# Minibinder design against an MBL fold metallo-hydrolase

Target sequence: MTITFLGTGTSQGVPVIACDCAVCHSQDPKDQRLRTSILISTNEQNIVIDTGPDFRQQMLRENVQRLDAVVFTHEHKDHVAGMDDIRAFNFKQKEDMNVFATDRVQEAIKREFPYIFSENKYPGVPLVRLNTISNQPFDINGIEFTPIDVMHYKMPVYGFRIKDFSYITDCNYIPPKEKDKIRGTKVLVIDALRKEKHISHFNLEEAIALIKEMEVEQAYLIHISHLFGKYADEMPKLPDGIELAYDGLKLTI

Starting binder sequence: QSPAVRAALAAREESLMDQIPDLLSDFDDILYDDAGDALYDSLASDDDDDDDGGGAAGARRRRLRRLFREYSSVMDQLRAVDRQMAQ

This is the structural model for those sequences.
């Protein structure tokens, strides 16, 4: 199973538009962070978690030639706004795109993209098959996803466990019962927005504490703000087994 | 003891979330991310200019800042109690 980090940045990305800070003017490619999303490649299938505003660019960068499904964590704009561009895969693959989302996320998608779900569709609109998920394991073509129901301040969000890999973004709190789904994971991806407290995201200290509590040997931090610092400065400071992710990073699990 | 402490913290969390307004529901992404923080900090920092003679906007910003600090403290305690109970 290969995990590709399509984007590792906050809702604004890095650099932030019109920002003058040293991080946003960095020449290091690892300080250029598209909106958070991952590609899972296994069993000759490609599955994307979240189609943010950079989805088209992310597909082009990784030369993705086939997409088998999309899974949504939640309905914020930085996670759904690029969904229209799945139409390229509709034409190439001559099939509907399977989208996996809660009822709440489906309602938000219908509001954002009403033309996709209209009775009077234009030729060439994206073709989507909605698959409703809940806090129960579900299958995508022989690949089992176990949802991890976490909190993003007032909003519940899904993380996902796939075999020995756990992916959680946009989280500030994990209920104890949901932590049992993380135990025994070989790789954990978790959000760590910045060093200072934020009401809707883990900060660095909180993310490290969770990684240590779960006894994870290998962890990657995502949803990184320009306020976190430069990759080259901050990566060496992290505890053993904890790394800053960066756009284009690939893991083999 | 720990279940009673956790229940009290969860009730306090719920009370704090009821007091923090659901501002700009159409901008939840901005509000809950770096951009949202920058917006809140800008609104709140107007009150820290030492000349806030009790303006309604200034008082609201100071209240929001207090509520966010209290919320963060409750969440730290809740996470700590959860770890204790998992031992």
């Amino acid at each position: 199973m290969t995990i590709t980090f399509l984007g590792t940045g906050t809702s604004q990305g890095v650099p932030v538009i019109a920002c003058d800070c040293a991080v946003c003017h960095s020449q290091d490619p690892k300080d250029q962070r598209l909106r958070t999303s991952i590609l899972i490649s296994t069993n000759e299938q490609n599955i994307v978690i979240d189609t943010g505003p950079d989805f088209r660019q992310q597909m082009l960068r990784e030369n993705v030639q086939r997409l088998d499904a999309v899974v949504f964590t939640h309905e914020h704009k930085d996670h759904v706004a690029g969904m229209d561009d799945i139409r390229a895969f509709n034409f190439k693959q001559k099939e509907d795109m399977n989208v996996f989302a809660t009822d709440r996320v489906q309602e938000a998608i219908k509001r954002e993209f009403p033309y996709i779900f209209s009775e009077n569709k234009y030729p060439g609109v994206p073709l989507v098959r909605l698959n409703t998920i809940s806090n129960q394991p579900f299958d995508i073509n022989g690949i089992e996803f176990t949802p991890i129901d976490v909190m993003h301040y007032k909003m519940p969000v899904y993380g996902f466990r796939i075999k020995d890999f756990s992916y959680i973004t946009d989280c500030n709190y994990i209920p104890p019962k949901e932590k049992d789904k993380i135990r025994g994971t070989k790789v954990l991806v978790i959000d760590a927005l910045r060093k200072e407290k934020h009401i809707s995201h883990f900060n660095l200290e909180e993310a490290i504490a969770l990684i240590k509590e779960m006894e994870v040997e290998q962890a990657y931090l995502i949803h990184i703000s320009h306020l976190f610092g430069k990759y080259a400065d901050e990566m060496p400071k992290l505890p053993d087994g904890i790394e800053l992710a960066y756009d284009g990073l690939k893991l083999t699990i | 003891q720990s279940p009673a402490v956790r229940a009290a913290l969860a009730a306090r969390e719920e009370s704090l979330m009821d007091q923090i307004p659901d501002l700009l529901s159409d901008f939840d992404d901005i509000l809950y991310d770096d951009a949202g923080d920058a917006l809140y900090d800008s609104l709140a920092s107007d009150d820290d200019d030492d000349d806030d003679g009790g303006g309604a906007a200034g008082a609201r910003r100071r209240r929001l800042r207090r509520l966010f600090r209290e919320y963060s403290s409750v969440m730290d305690q809740l996470r700590a109690v959860d770890r204790q109970m998992a031992q």

All structures and mutation effects described here come from computational prediction, not from measurement.

## Helices facing target Y153, K154 and Y173

Trial 1 puts D28N and Y71G into the starting binder, the first parent. The predicted effect is strongly negative. D28 in helix 2 has no stable contact, whereas Y71 in helix 4 rests against target Y153 and I199 and hydrogen-bonds to target N172. The variant cannot be placed reliably on the target. Losing the tyrosine and putting glycine in a helix is the likelier cause, though the two mutations are not separated.

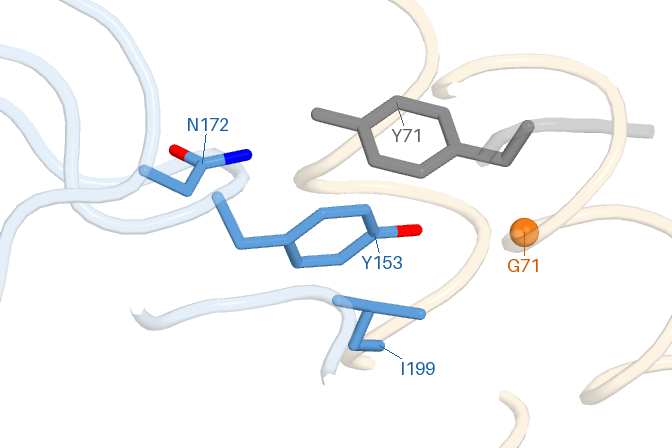
Y71G beside target Y153, N172 and I199, with the old side chain in gray, the new residue in orange and the target in blue. The close-ups each come from a single predicted structure, whose polar contacts are dashed; only those that persist from model to model count as bonds in the text.

Trial 2, P21G in helix 1, has a positive predicted effect. The proline makes no lasting contact, and the glycine only grazes target K154. Elsewhere, binder D33 no longer sits near the like charge of target D78. Removing a rigid proline may let the helix settle differently, since the local contact explains little. This variant becomes the parent.

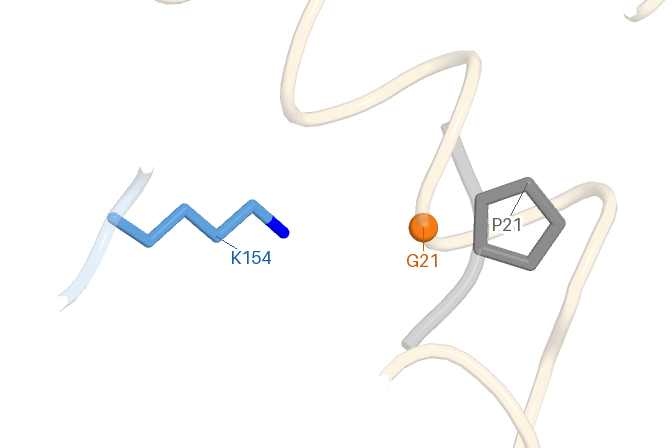
P21G next to target K154.

For L31H, in trial 3, the predicted effect is negative. L31 in helix 2 lies against target Y153 and I199 and makes a backbone hydrogen bond with target S200. Histidine gives up all of these for contact with target H76. The more polar ring probably suits the hydrophobic surface less well than leucine, which is kept.

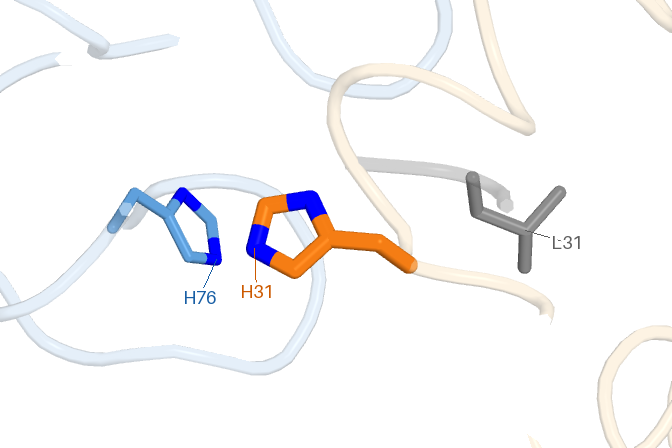
L31H with target H76.

Trial 4 makes M75S, with a large negative predicted effect. M75 in helix 4 leans on the ring of target Y173, and with serine there the prediction finds no dependable binding arrangement. A short, polar side chain presumably cannot cover an aromatic ring as methionine does. The parent is unchanged.

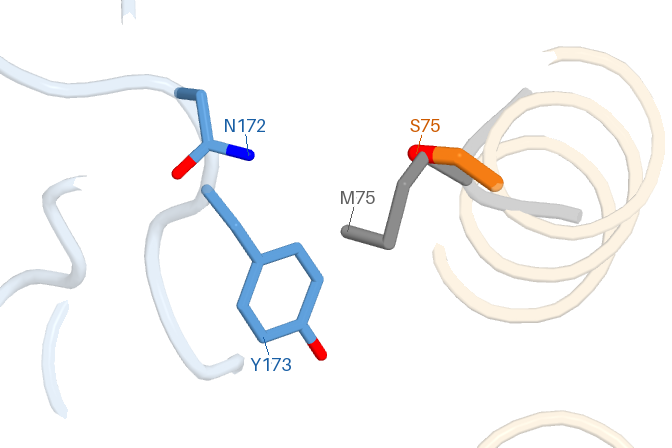
M75S near target N172 and Y173.

## The surface around target K154 and the binder's central loop

Trial 5 combines D28E and D37I, and the predicted effect is positive. Where D28 has no regular partner, glutamate, one carbon longer, reaches target K154 and forms a salt bridge. In the loop after helix 2, D37 only brushes target L193, R194 and H198 in the parent, while isoleucine settles against target Q12. Binder D34 also gains packing against target H201, although it comes near the like charge of target D170. Either mutation could supply the benefit, and both pass into the new parent.

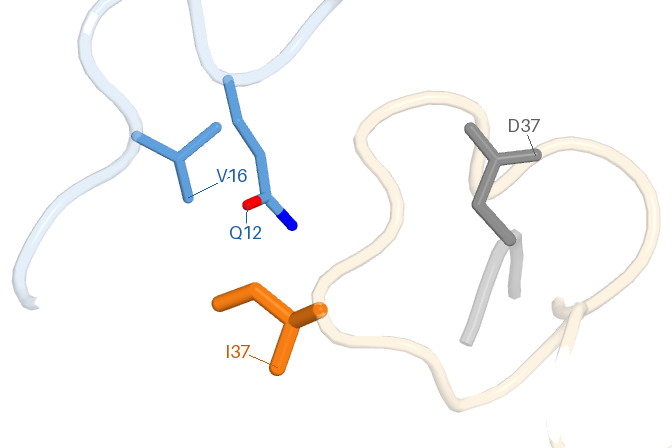
D37I with target Q12 and V16.

M17L, in trial 6, is predicted to have a negative effect. Both residues pack against target Y153 and K154 from helix 1 and make a backbone hydrogen bond with K154, so the local contacts do not explain the result. Further away, binder E28 gains contact with target Y153 and binder D34 with target Q12, while binder D33 loses its backbone hydrogen bond with target H198. Methionine stays.

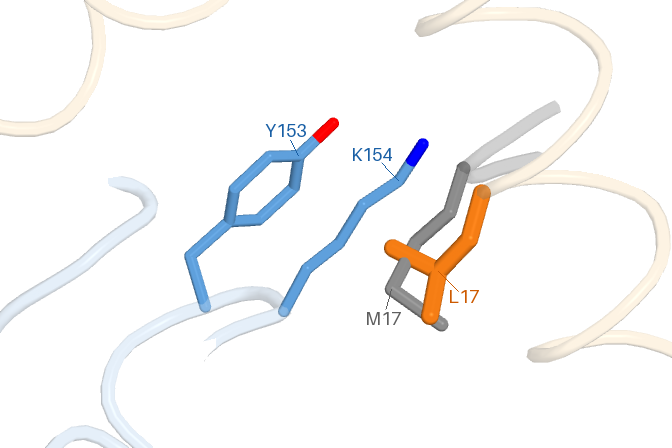
M17L against target Y153 and K154.

Trial 7 pairs M17Y with D34N, for a strongly negative predicted effect. In the parent, M17 sits on target Y153 and K154, while D34 in the loop hydrogen-bonds to target S11 and H201 and packs against T10, L193 and H201. Asparagine might be expected to ease repulsion from target D78 and D170, yet the variant has no trustworthy placement. A bulky ring at 17, a disturbed network at 34, or both could be responsible. Neither mutation is kept.

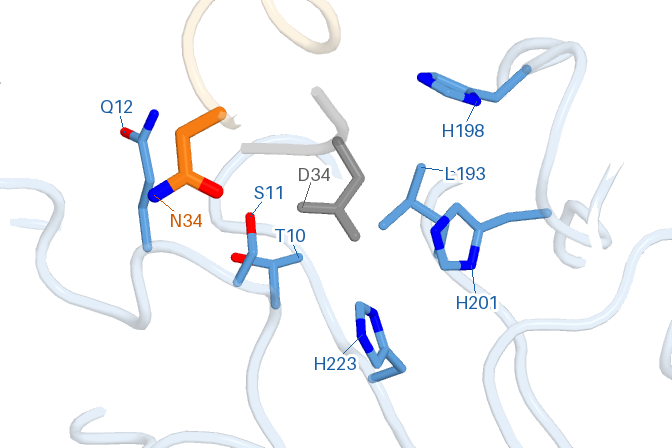
D34N among target T10, S11, Q12, L193, H198, H201 and H223.

In trial 8, M17Y comes with Y40F, and the predicted effect is again strongly negative. Y17 still touches target Y153 and K154 but lacks the backbone hydrogen bond. Y40 in helix 3 lies against target H198 and I199 and hydrogen-bonds to the I199 backbone, whereas phenylalanine holds no stable contact. This suggests that the hydroxyl secures the ring, although the cost cannot be divided between the two mutations. Both are dropped.

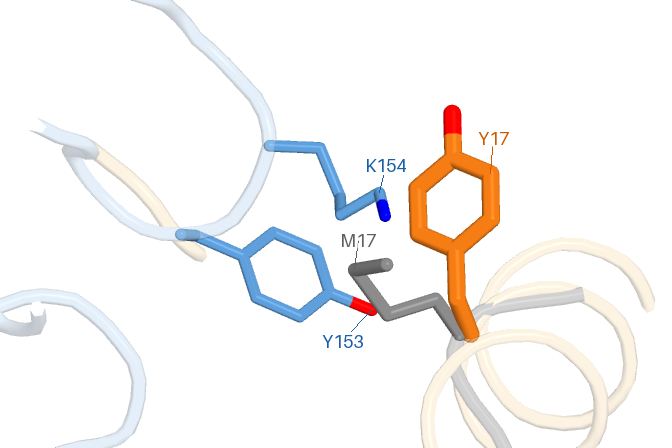
M17Y beside target Y153 and K154.

Trial 9 introduces Y32R and R83P. Their predicted effect is large and negative. Y32 in helix 2 nestles among target H76, H152, Y153, M155 and S200, and hydrogen-bonds to the target backbone at H152 and K154. R83 in helix 4 touches target E213. No reliable complex emerges for the variant. Arginine may fit the tyrosine's site poorly and proline may break the end of the helix, but neither is tested alone. The parent stands.

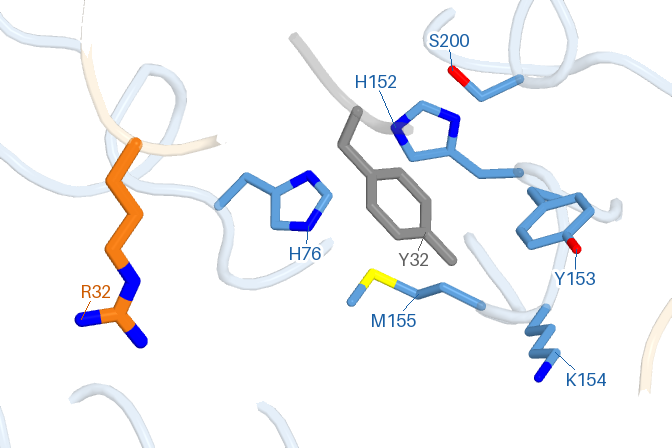
Y32R surrounded by target H76, H152, Y153, K154, M155 and S200.

## Polar contacts around target Y173

A negative predicted effect follows from R79S in trial 10. R79 extends from helix 4 across target Y173, forming a salt bridge with target E206 and a hydrogen bond to the backbone of target N172. Serine retains only a faint touch on Y173. The arginine's contacts appear to outweigh its closeness to the positive charge of target K197, and it is retained.

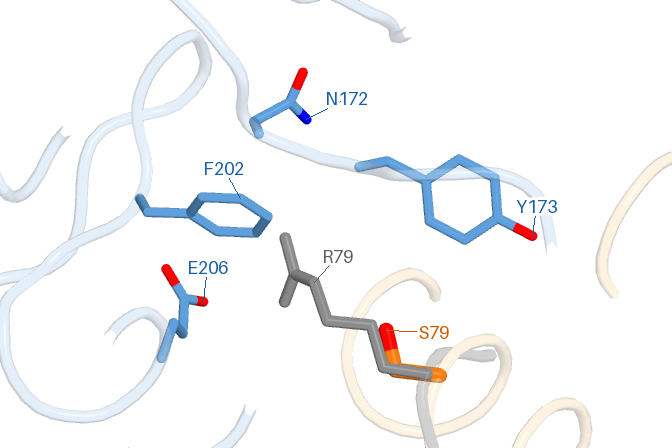
R79S with target N172, Y173, F202 and E206.

Trial 11 tests R6Y with Y40I, and the predicted effect is negative. In helix 1, tyrosine preserves the hydrogen bond that R6 makes to target Y173. Isoleucine at 40 loses the hold on target H198 and I199, and binder D34 trades its hydrogen bond to target H201 for one to T10. Position 40 is the more plausible source of the decline, though it is not isolated. Neither mutation carries forward.

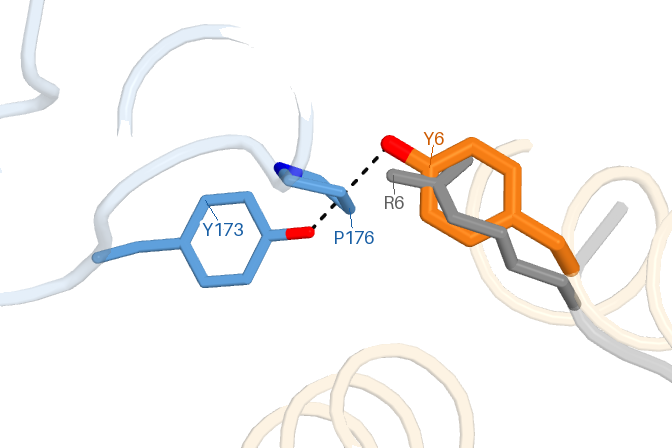
R6Y near target Y173 and P176.

## The loop and its flanks near target Q12 and H76

Trial 12 applies the reversion E28D together with I37Q, giving a negative predicted effect. The shorter acid loses the salt bridge to target K154. Glutamine leaves target Q12 to hydrogen-bond with target R194 and pack against R194 and L227, and binder D34 stops packing against target H201. The new contacts seem not to repay these losses, so E28 and I37 remain.

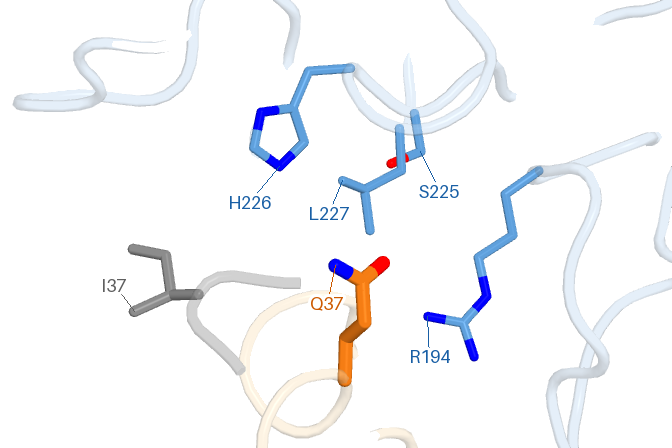
I37Q with target R194, S225, H226 and L227.

The predicted effect of A35D, in trial 13, is roughly neutral. Alanine rests on target Q12, while aspartate only skims Q12, R194, H198, H226 and L227. Binder D34 gains a backbone hydrogen bond with target H198 but loses packing against H201, and binder Y40 loses its hydrogen bond to target I199. These shifts may offset one another, and the parent keeps alanine.

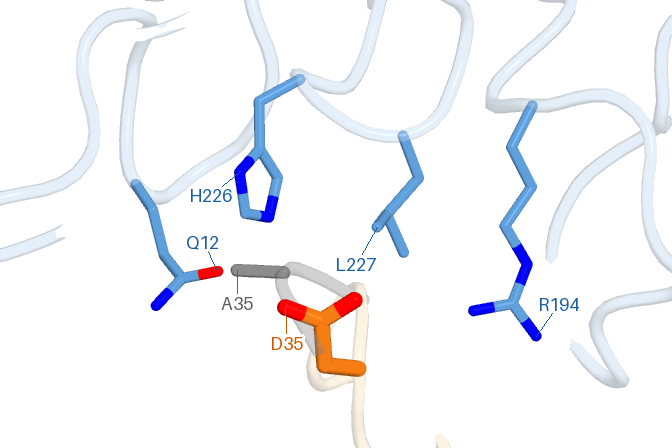
A35D near target Q12, R194, H226 and L227.

Trial 14 makes L31Q, whose predicted effect is strongly negative. Leucine's contacts with target Y153, I199 and S200 give way to glancing ones with target H76 and K77. Its neighbours shift too: binder E28 loses its salt bridge, Y32 comes off target H76, and D33 approaches the like charge of target D78. As with histidine, a polar side chain seems unable to hold this part of helix 2 in place. Leucine stays.

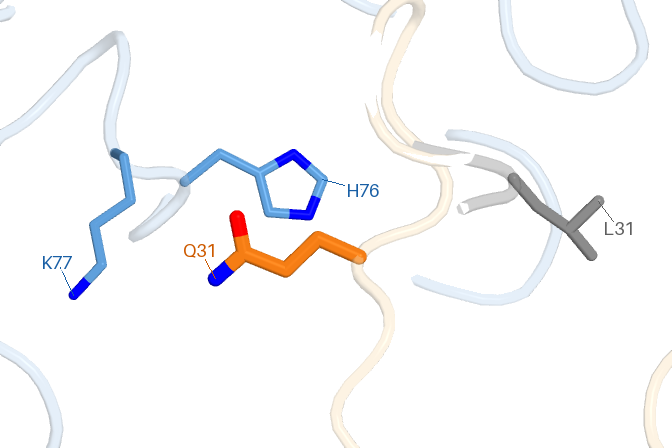
L31Q beside target H76 and K77.

Trial 15 joins D34R and S72W, with a large negative predicted effect. Arginine loses the aspartate's hydrogen bonds, packs only against target S11 and lies near the like charge of target R35. Binder D33 also loses its bond with target H198, and binder A35 its contact with target Q12. In helix 4, tryptophan packs against target K197, which serine scarcely reaches. The charge reversal in the loop looks the likelier cause, but a cost from tryptophan cannot be excluded. Both are discarded.

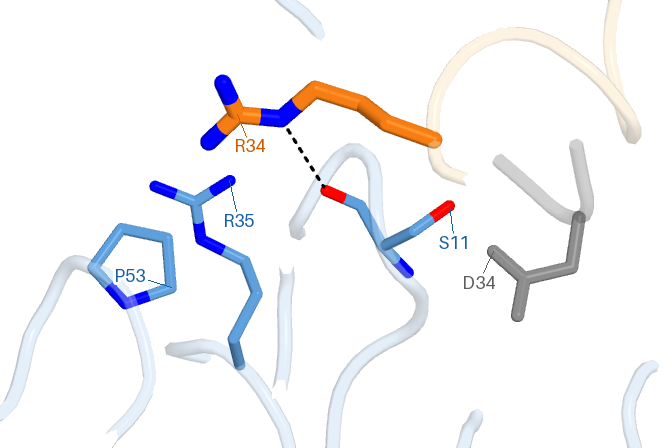
D34R with target S11, R35 and P53.

## The whole interface

The best design is the one from trial 5, carrying P21G, D28E and D37I. Their combined predicted effect relative to the start is strongly positive, and the interface is modelled with confidence.

Final binder sequence: QSPAVRAALAAREESLMDQIGDLLSDFEDILYDDAGIALYDSLASDDDDDDDGGGAAGARRRRLRRLFREYSSVMDQLRAVDRQMAQ

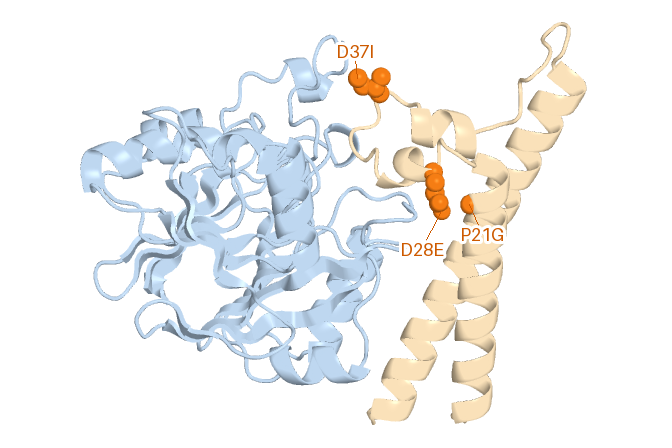
The final complex, with the target in pale blue, the binder in pale orange and the side chains that differ from the start as orange spheres.

The predictions favor hydrophobic and aromatic side chains over target Y153, I199 and Y173. Single mutations support leucine at binder position 31 and methionine at 75, and also methionine over leucine at 17. Tyrosines at 32, 40 and 71 combine packing with hydrogen bonds and appear important, although that evidence comes from paired mutations.

Around this core, the predictions favor long charged side chains that reach an opposite charge: arginine at 79 for target E206, and probably glutamate at 28 for target K154, which is favored together with isoleucine at 37. Glycine is preferred to proline at 21. Aspartate at 34 seems worth keeping for its hydrogen bonds despite the acidic target residues nearby, while position 35 accepts alanine or aspartate.

The predictions argue against polar residues at 31, against shortening 75 or 79 to serine and, less directly, against replacing the interface tyrosines or reversing the charge at 34.